Reading a greasy site: a nanobody against a transposase family protein

The target is a transposase family protein from Bacillaceae, and the sequence shown may be only one domain of it. The binder is a nanobody, a single antibody domain that makes contact mainly through three loops, CDR1 to CDR3. Everything here is computed: both the structures and the verdicts on binding come from a model's predictions, and nothing has been measured in a laboratory.

Target sequence: MTENELLQMALNLGSGWKVDYVEFNPNEKKLHIFISTVKGSTFECPTCGNQAPIYDHGRERIWRHLNFFQFETYIHGRLPRTYCSQCNGSPKTIRPNWAIERSGFSV
Starting binder sequence: QVQLQESGGGLVQPGGSLRLSCAASGRTGGVLMEGWFRQAPGKGREFVASIFVVLGLIDYTDSVKGRFTISRDNAKNTMYLQMNNLKPEDTATYYCARFEVILSSGGYELHQHWGQGTQVTVSS

Structure prediction before any mutation:
Amino acid sequence: MTENELLQMALNLGSGWKVDYVEFNPNEKKLHIFISTVKGSTFECPTCGNQAPIYDHGRERIWRHLNFFQFETYIHGRLPRTYCSQCNGSPKTIRPNWAIERSGFSV
Amino acid sequence: QVQLQESGGGLVQPGGSLRLSCAASGRTGGVLMEGWFRQAPGKGREFVASIFVVLGLIDYTDSVKGRFTISRDNAKNTMYLQMNNLKPEDTATYYCARFEVILSSGGYELHQHWGQGTQVTVSS
């Protein structure tokens, strides 16, 4: 198990996400974790729940995670939109449990 | 569940040295991070040193930099804190702590564990 795989599990990101890299500044006591979608992954359509392919990605977002000891922890990523052939509708942004639109806190 | 046990505390004169150990036993998961904290009487628990094990990143609180060294023996599943040039303000109960990723029935979970503490007293 690689360190990025262990971090992916610790953050409870779910399938389809990976940790790309981490920036660490001990003087600031901040940990920045950068994630992206795994190529070829599908995600649940927000409307019907069926697995759907990625259409595109939104702007970079930053979510505040609970601290690891002294470190304020920030997750950086872009939420994908899915295009669900079952719904035959417009692309829709996924809503992962760990990404809360108003705060960025992990739950 | 993992159990953490500190050892190596004691009474030492200013300028002296001590080496603390934190041994882990019982069921363990993937170790994400380990650290040392201390609490002086009447004060809150404060961060001393940490190893982000998966990233190999080490951090210290400013007051111990250059005097304290954190290390880990993976084969023994034991973390250490070498404390040199000890000062009266280092007097405290020292605790080790660990973040682990554990596989449970509902998937992976992040758990935090603490040891019971070991007393370090620096006085003439």

Residues are numbered in order along each chain shown, not by an antibody scheme.

The site poses a chemical problem. Most of it is greasy: L6, L7, M9 and A10 on a helix, V22, F24 and L31 on strands, and F68, F69 and F71 on a loop. Among them sit a few polar or charged groups, notably E3, K29 and Q70. A binder has to cover the grease without stranding those groups. In the starting design, the binder's L32, M33, F52, L55 and F99 cover hydrophobic residues, while its S50 and D59 offer polar partners. Each round below tests changes on the current lead, which at first is the starting design. Try to guess each answer before reading it.

1. Q: Two changes come together: D to N at position 59 in CDR2 and Y to Q at position 108 in CDR3. D59 forms a salt bridge with the target's K29, hydrogen-bonds to Q70 and touches F71; Y108 rests on M9. Is the result a stronger predicted partner for the target than the current lead?
A: No, a much weaker one is predicted, and the lead stays. The model finds no trustworthy placement for the variant, so its new contacts can't be read. N lacks the negative charge that D offers K29, which probably hurts, but the pair can't show how much each change matters.

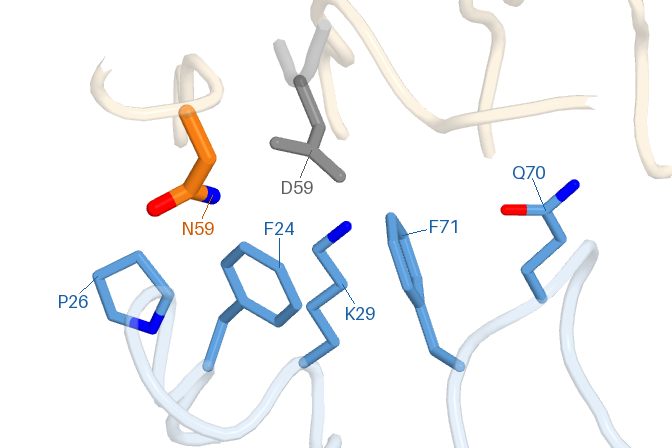
Close-up of D to N at position 59, with the old side chain in gray, the new one in orange and the target's F24, P26, K29, Q70 and F71 in blue. Throughout, dashed lines are the polar contacts of just the one model drawn; the text counts only contacts that most of the models share.

2. Q: F99 in CDR3 lies against the target's F68 and F69. Does the change F to S at position 99 sacrifice predicted binding strength?
A: No, predicted strength is preserved, though the lead isn't replaced. S99 only grazes F69, so most of the aromatic contact is gone. The contacts don't explain why this costs so little; perhaps the neighboring greasy residues cover enough of the surface.

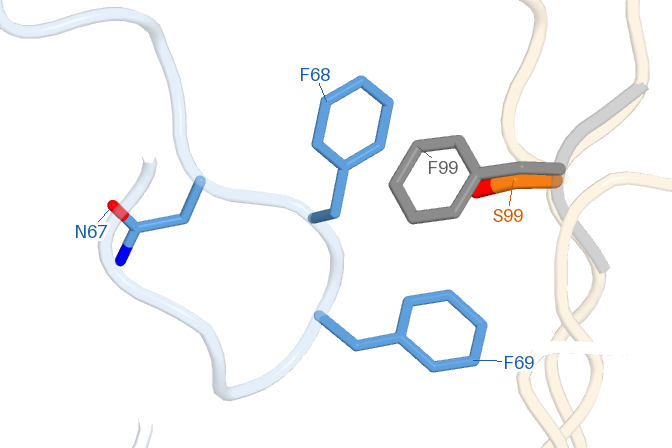
Close-up of F to S at position 99, with the target's N67, F68 and F69.

3. Q: Q112, late in CDR3, just brushes the target's F69. Where does the variant with Q to L at position 112 land relative to the current lead?
A: On par, by prediction, so the lead stays. L112 now rests properly on F69, and the binder's L32 gains A10. However, the binder's K65 comes close to the target's K29, and two positive charges repel. That may offset the extra greasy contact.

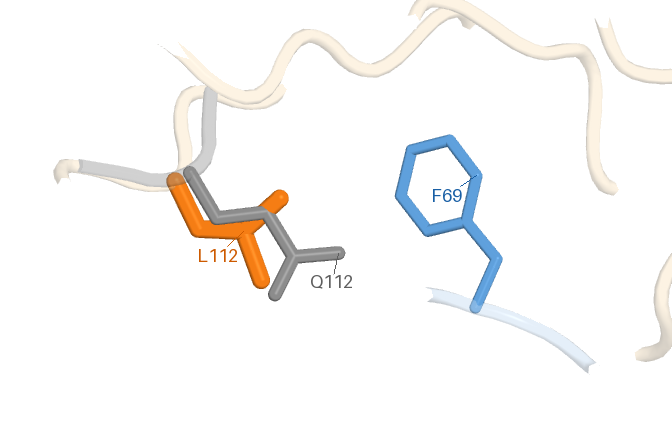
Close-up of Q to L at position 112, with the target's F69.

4. Q: G30 in CDR1 has no side chain and makes only slight contact with the target's L6. Does the change G to N at position 30 strengthen how the binder is predicted to hold the target?
A: Yes, stronger binding is predicted, and N30 is carried forward in the new current lead. N30 now lies against L6. The likely reason is size: a side chain fills space that glycine leaves empty.

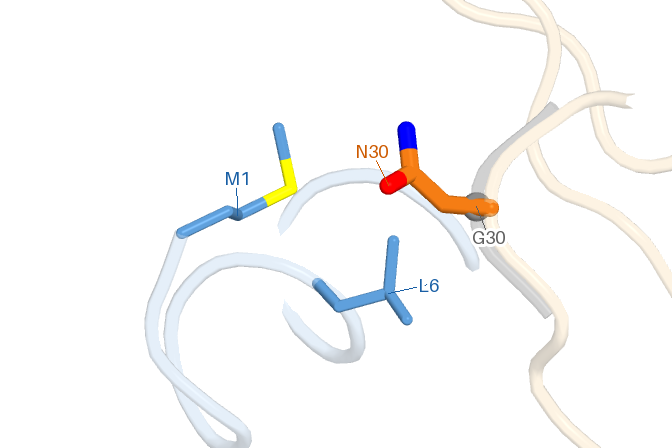
Close-up of G to N at position 30, with the target's M1 and L6.

5. Q: Two changes come together: V to I at position 54 in CDR2 and L to Y at position 110 in CDR3. In the current lead, V54 touches the target's E3, L6 and L7, and L110 touches A10 and F68. Is predicted binding tighter or looser afterwards?
A: Looser, by a large predicted margin, and the lead stays. The variant has no reliable modelled placement, so there are no new contacts to interpret. Both new side chains are bulkier than the old ones, and crowding is a possible cause, but the pair doesn't reveal which change does the damage.

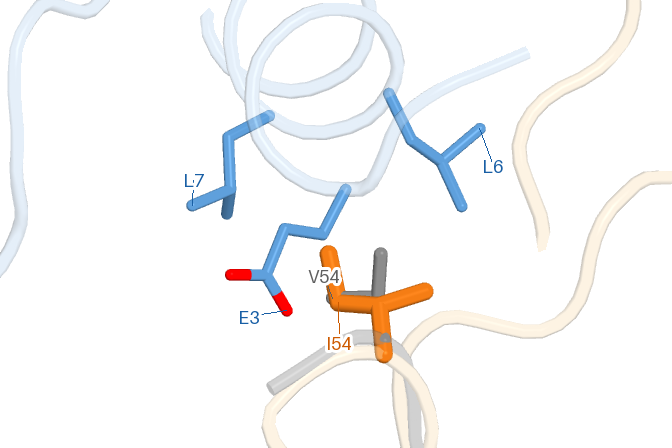
Close-up of V to I at position 54, with the target's E3, L6 and L7.

6. Q: L57 in CDR2 sits against the target's F24. Does the change L to N at position 57 leave the predicted affinity intact?
A: No, predicted affinity drops sharply, and the lead stays. N57 still touches F24, but a polar amide is probably a poor match for that aromatic ring. The surroundings change too: F52 gains F24 but loses F68, L55 gains E3, V54 loses L7, and the backbone hydrogen bond from the binder's Y60 to K29 disappears.

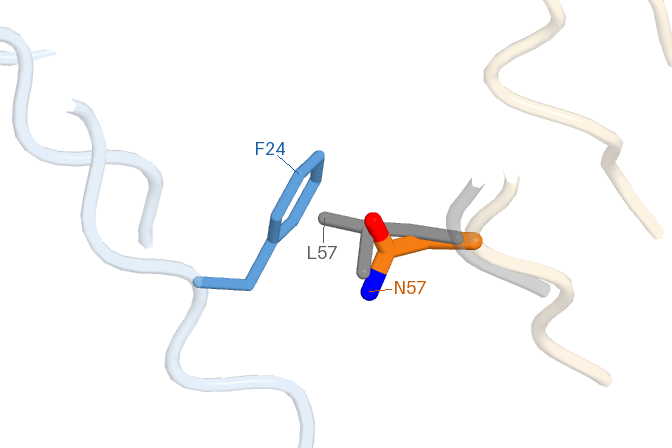
Close-up of L to N at position 57, with the target's F24.

7. Q: Two neighbors in CDR2 change together: V to A at position 54 and L to F at position 55. V54 touches the target's E3, L6 and L7; L55 touches L7 and V22. Is the result a stronger predicted partner than the current lead?
A: Yes, a stronger one is predicted, and both A54 and F55 are carried forward. A54 keeps only E3, while F55 covers E3, L7, V22 and F24. Nearby, F52 gains F24 but loses L7, and L57 gains F71. The larger aromatic side chain at 55 plausibly helps by covering more grease, but the two changes aren't separated.

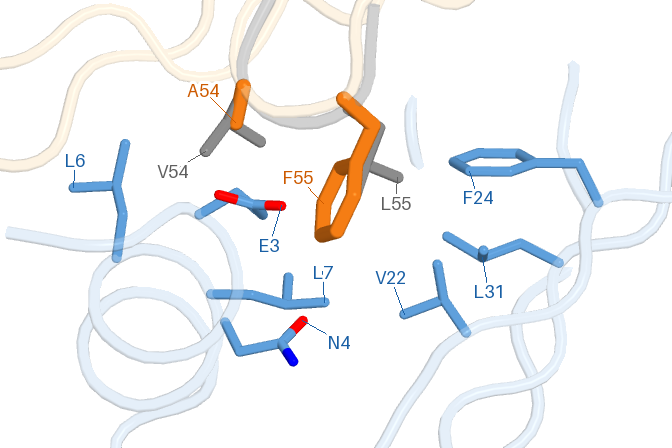
Close-up of V to A at position 54 and L to F at position 55, with the target's E3, N4, L6, L7, V22, F24 and L31.

8. Q: Two CDR2 changes come together: A to H at position 54 and L to M at position 57. A54 touches the target's E3, and L57 touches F24 and F71. Do they sacrifice predicted binding strength?
A: No, predicted strength is preserved, and the lead stays. H54 keeps E3 and adds L6, M57 keeps both aromatic partners, and F52 loses L31. At 57, one greasy side chain replaces another, which may be why that contact survives.

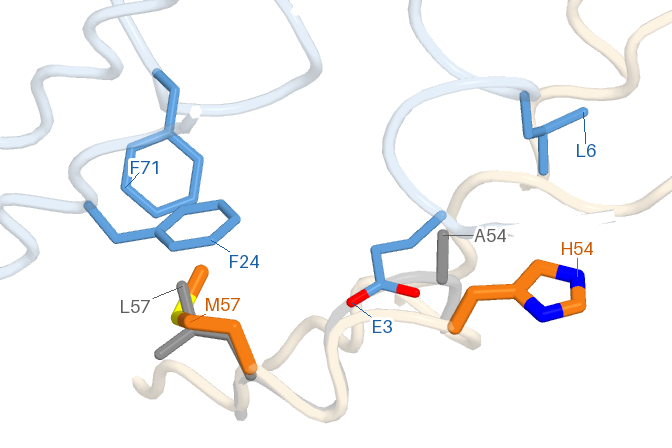
Close-up of A to H at position 54 and L to M at position 57, with the target's E3, L6, F24 and F71.

9. Q: V31 in CDR1 sits at the edge of the interface, with only faint contact to the target's L6. Where does the variant with V to F at position 31 land relative to the current lead?
A: Below it, by prediction, so the lead stays. F31 touches L6 as faintly as V31 did. Elsewhere V101 gains M9 and L110 loses A10. These small shifts don't clearly explain the loss; the added bulk evidently finds no new partner.

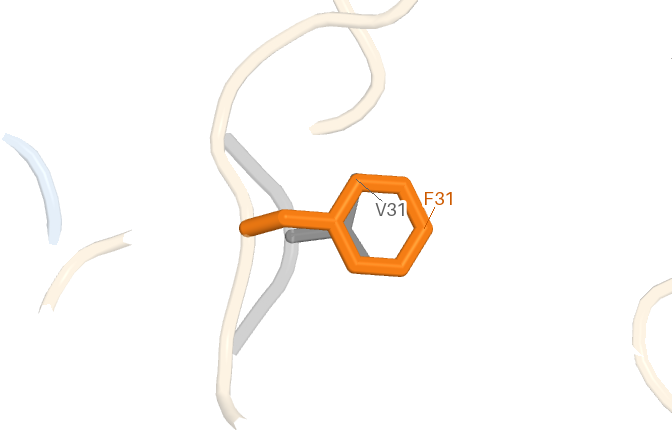
Close-up of V to F at position 31, where no target residue is close enough to be drawn.

10. Q: Two changes come together: F to S at position 55 in CDR2 and L to D at position 110 in CDR3. F55 covers the target's E3, L7, V22 and F24; L110 touches A10 and F68. Does this strengthen the predicted hold on the target?
A: No, predicted binding gets weaker, and the lead stays. S55 hydrogen-bonds to E3 but loses its greasy partners, D110 has no lasting contact, and the binder settles differently on the target. F52 gains E3 but loses L31 and F68, L57 loses F71, F99 gains A10 and V101 gains M9. Replacing two greasy side chains with polar ones probably suits this surface badly, though the share of each is unknown.

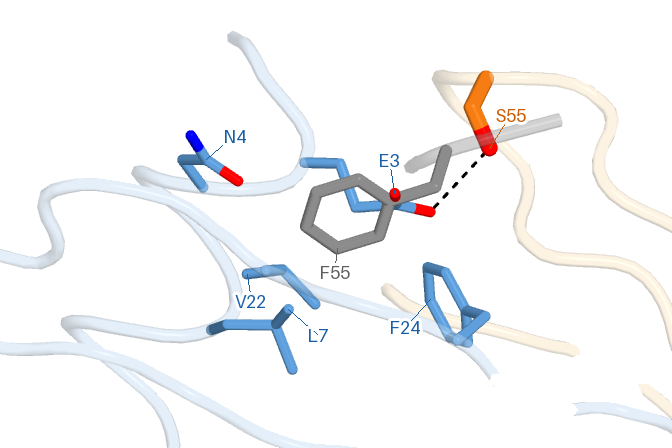
Close-up of F to S at position 55, with the target's E3, N4, L7, V22 and F24.

11. Q: S50 in CDR2 hydrogen-bonds to the target's Q70. Is predicted binding tighter or looser after the change S to V at position 50?
A: Looser, by a large predicted margin, and the lead stays. V50 touches F24 instead, and the binder shifts. F47 trades Q70 for F71, F52 trades F68 for V22, and F55 trades F24 for N4. V can't form the side-chain hydrogen bond that S makes, which is a likely part of the cost.

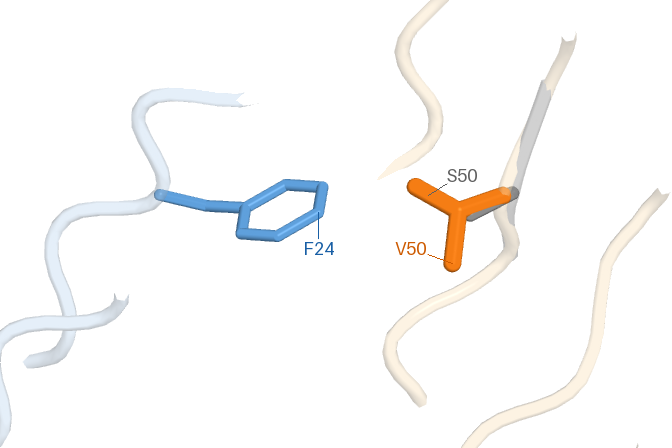
Close-up of S to V at position 50, with the old binder laid onto the new pose and the target's F24 drawn.

12. Q: F99 in CDR3 rests on the target's F68 and F69. Does the change F to L at position 99 leave predicted affinity intact?
A: Yes, predicted affinity is essentially intact, though the lead isn't replaced. L99 keeps both partners, plausibly because it is also greasy. Around it, V101 gains M9 and Q112 gains the target's F105, while F52 loses F68 and L110 loses A10.

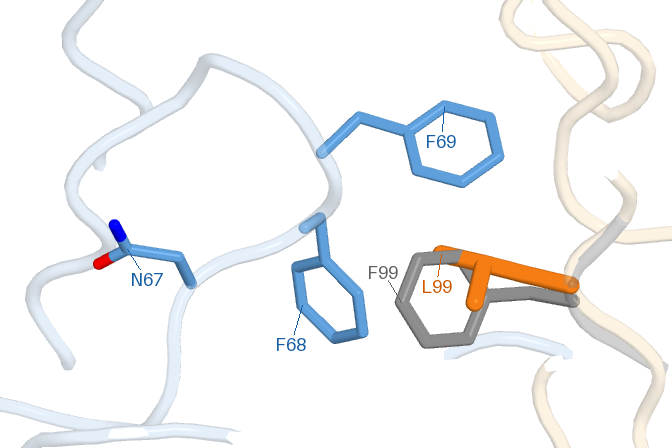
Close-up of F to L at position 99, with the target's N67, F68 and F69.

13. Q: D59 in CDR2 still pairs with the target's K29, hydrogen-bonds to Q70 and touches F71. Does the change D to M at position 59, made alone, give a stronger predicted partner than the current lead?
A: No, a much weaker one is predicted, and the lead stays. The model offers no dependable placement, so new contacts can't be described. M has no charge to pair with K29, and that is the likeliest reason.

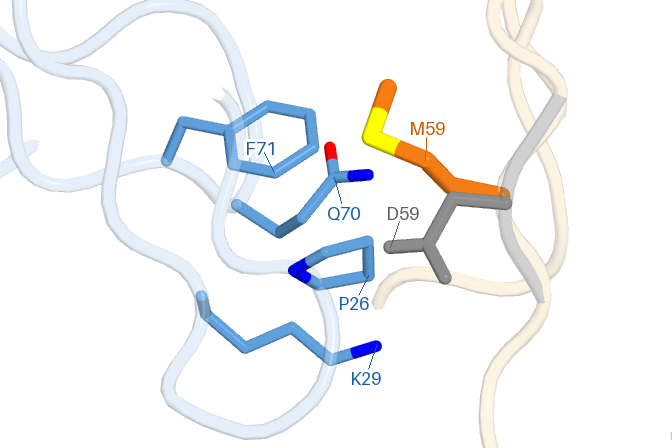
Close-up of D to M at position 59, with the variant laid onto the earlier design's pose and the target's P26, K29, Q70 and F71 drawn.

14. Q: Two changes come together: S to V at position 50 in CDR2 and Y to M at position 108 in CDR3. S50 hydrogen-bonds to the target's Q70, and Y108 rests on M9. Do they sacrifice predicted binding strength?
A: Yes, much of it is predicted to go, and the lead stays. V50 touches F24, and M108 keeps M9 and adds A10. The binder shifts again: F37 gains Q70, F47 swaps Q70 for F24 and P26, F52 loses F68 and F55 loses E3. S to V alone is already costly in round 11, so M108 can't be judged here.

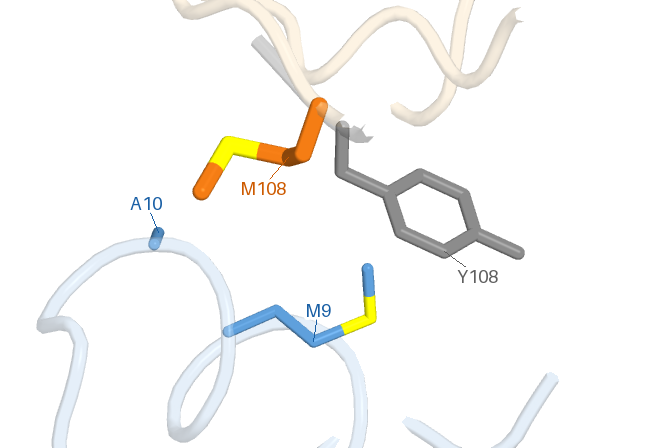
Close-up of Y to M at position 108, with the old binder laid onto the new pose and the target's M9 and A10 drawn.

15. Q: R98 in CDR3 makes only glancing contact with the target's F69. Where does the variant with R to Q at position 98 land relative to the current lead?
A: Below it, by prediction, so the lead stays. Q98 has the same glancing contact, V101 gains M9 and F52 loses F68. Losing the positive charge may matter, but the contacts don't show how.

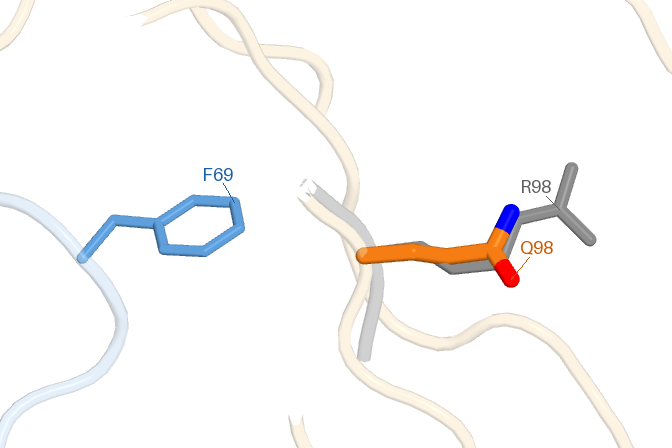
Close-up of R to Q at position 98, with the target's F69.

16. Q: Two CDR2 changes come together: S to H at position 50 and F to Y at position 52. S50 hydrogen-bonds to the target's Q70, and F52 covers F24, L31 and F68. Do they strengthen the predicted hold on the target?
A: No, predicted binding gets much weaker, and the lead stays. No reliable placement emerges, so the new contacts are unknown. H is far larger than S and may not fit, while Y brings a polar group to a greasy patch; the pair doesn't separate these effects.

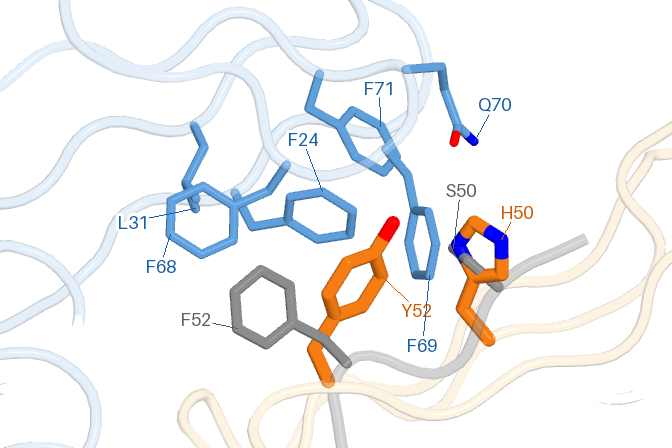
Close-up of S to H at position 50 and F to Y at position 52, with the target's F24, L31, F68, F69, Q70 and F71.

17. Q: Two CDR3 neighbors change together: R to Q at position 98 and F to I at position 99. R98 grazes the target's F69, and F99 rests on F68 and F69. Is predicted binding tighter or looser?
A: Looser, by prediction, and the lead stays. Q98 still grazes F69, I99 keeps both of its partners, V101 gains M9 and F52 loses F68. R to Q alone also weakens predicted binding in round 15, so I99 need not be to blame.

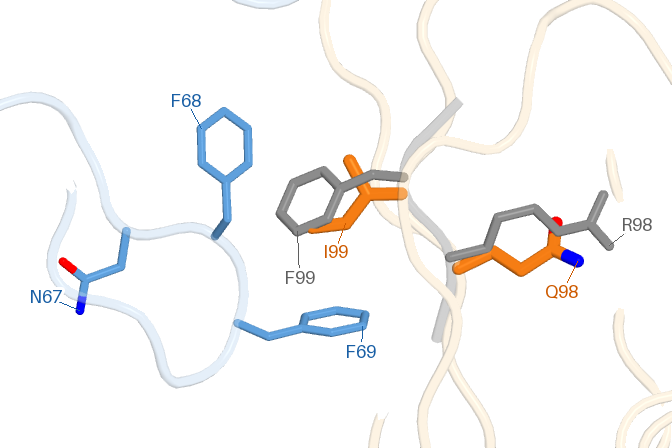
Close-up of R to Q at position 98 and F to I at position 99, with the target's N67, F68 and F69.

The overall best is the design from round 7, predicted to bind far better than the start. It carries N30, A54 and F55.

Final binder sequence: QVQLQESGGGLVQPGGSLRLSCAASGRTGNVLMEGWFRQAPGKGREFVASIFVAFGLIDYTDSVKGRFTISRDNAKNTMYLQMNNLKPEDTATYYCARFEVILSSGGYELHQHWGQGTQVTVSS

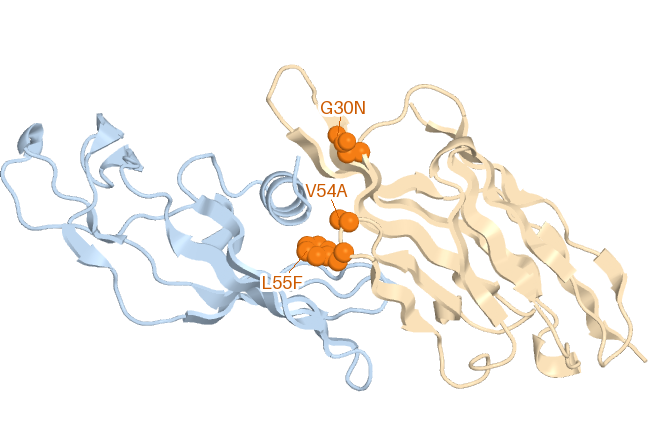
The whole final complex, with the target in pale blue, the binder in pale orange and the side chains that differ from the start as orange spheres.

What does this target want from a binder? The predictions favor a greasy CDR2 with polar groups at exact places. Position 59 wants the negative charge of D, facing K29; M alone fails badly, and N fails in a pair. Position 50 favors a small side chain that can hydrogen-bond to Q70: V is costly alone, and H fails alongside another change. Position 57 wants a greasy side chain against F24 and F71, since N is costly while M is tolerated in a pair. At 55, a large aromatic looks favorable over L7, V22 and F24, though always tested with a partner change.

In CDR1, N at 30 helps by reaching L6, while extra bulk at 31 does not. In CDR3, position 99 is forgiving, R98 is better kept, and L110 is best left greasy until its changes are tested singly. Avoid removing the polar partners of K29 and Q70, and avoid putting polar groups against the aromatic patch without a clear partner.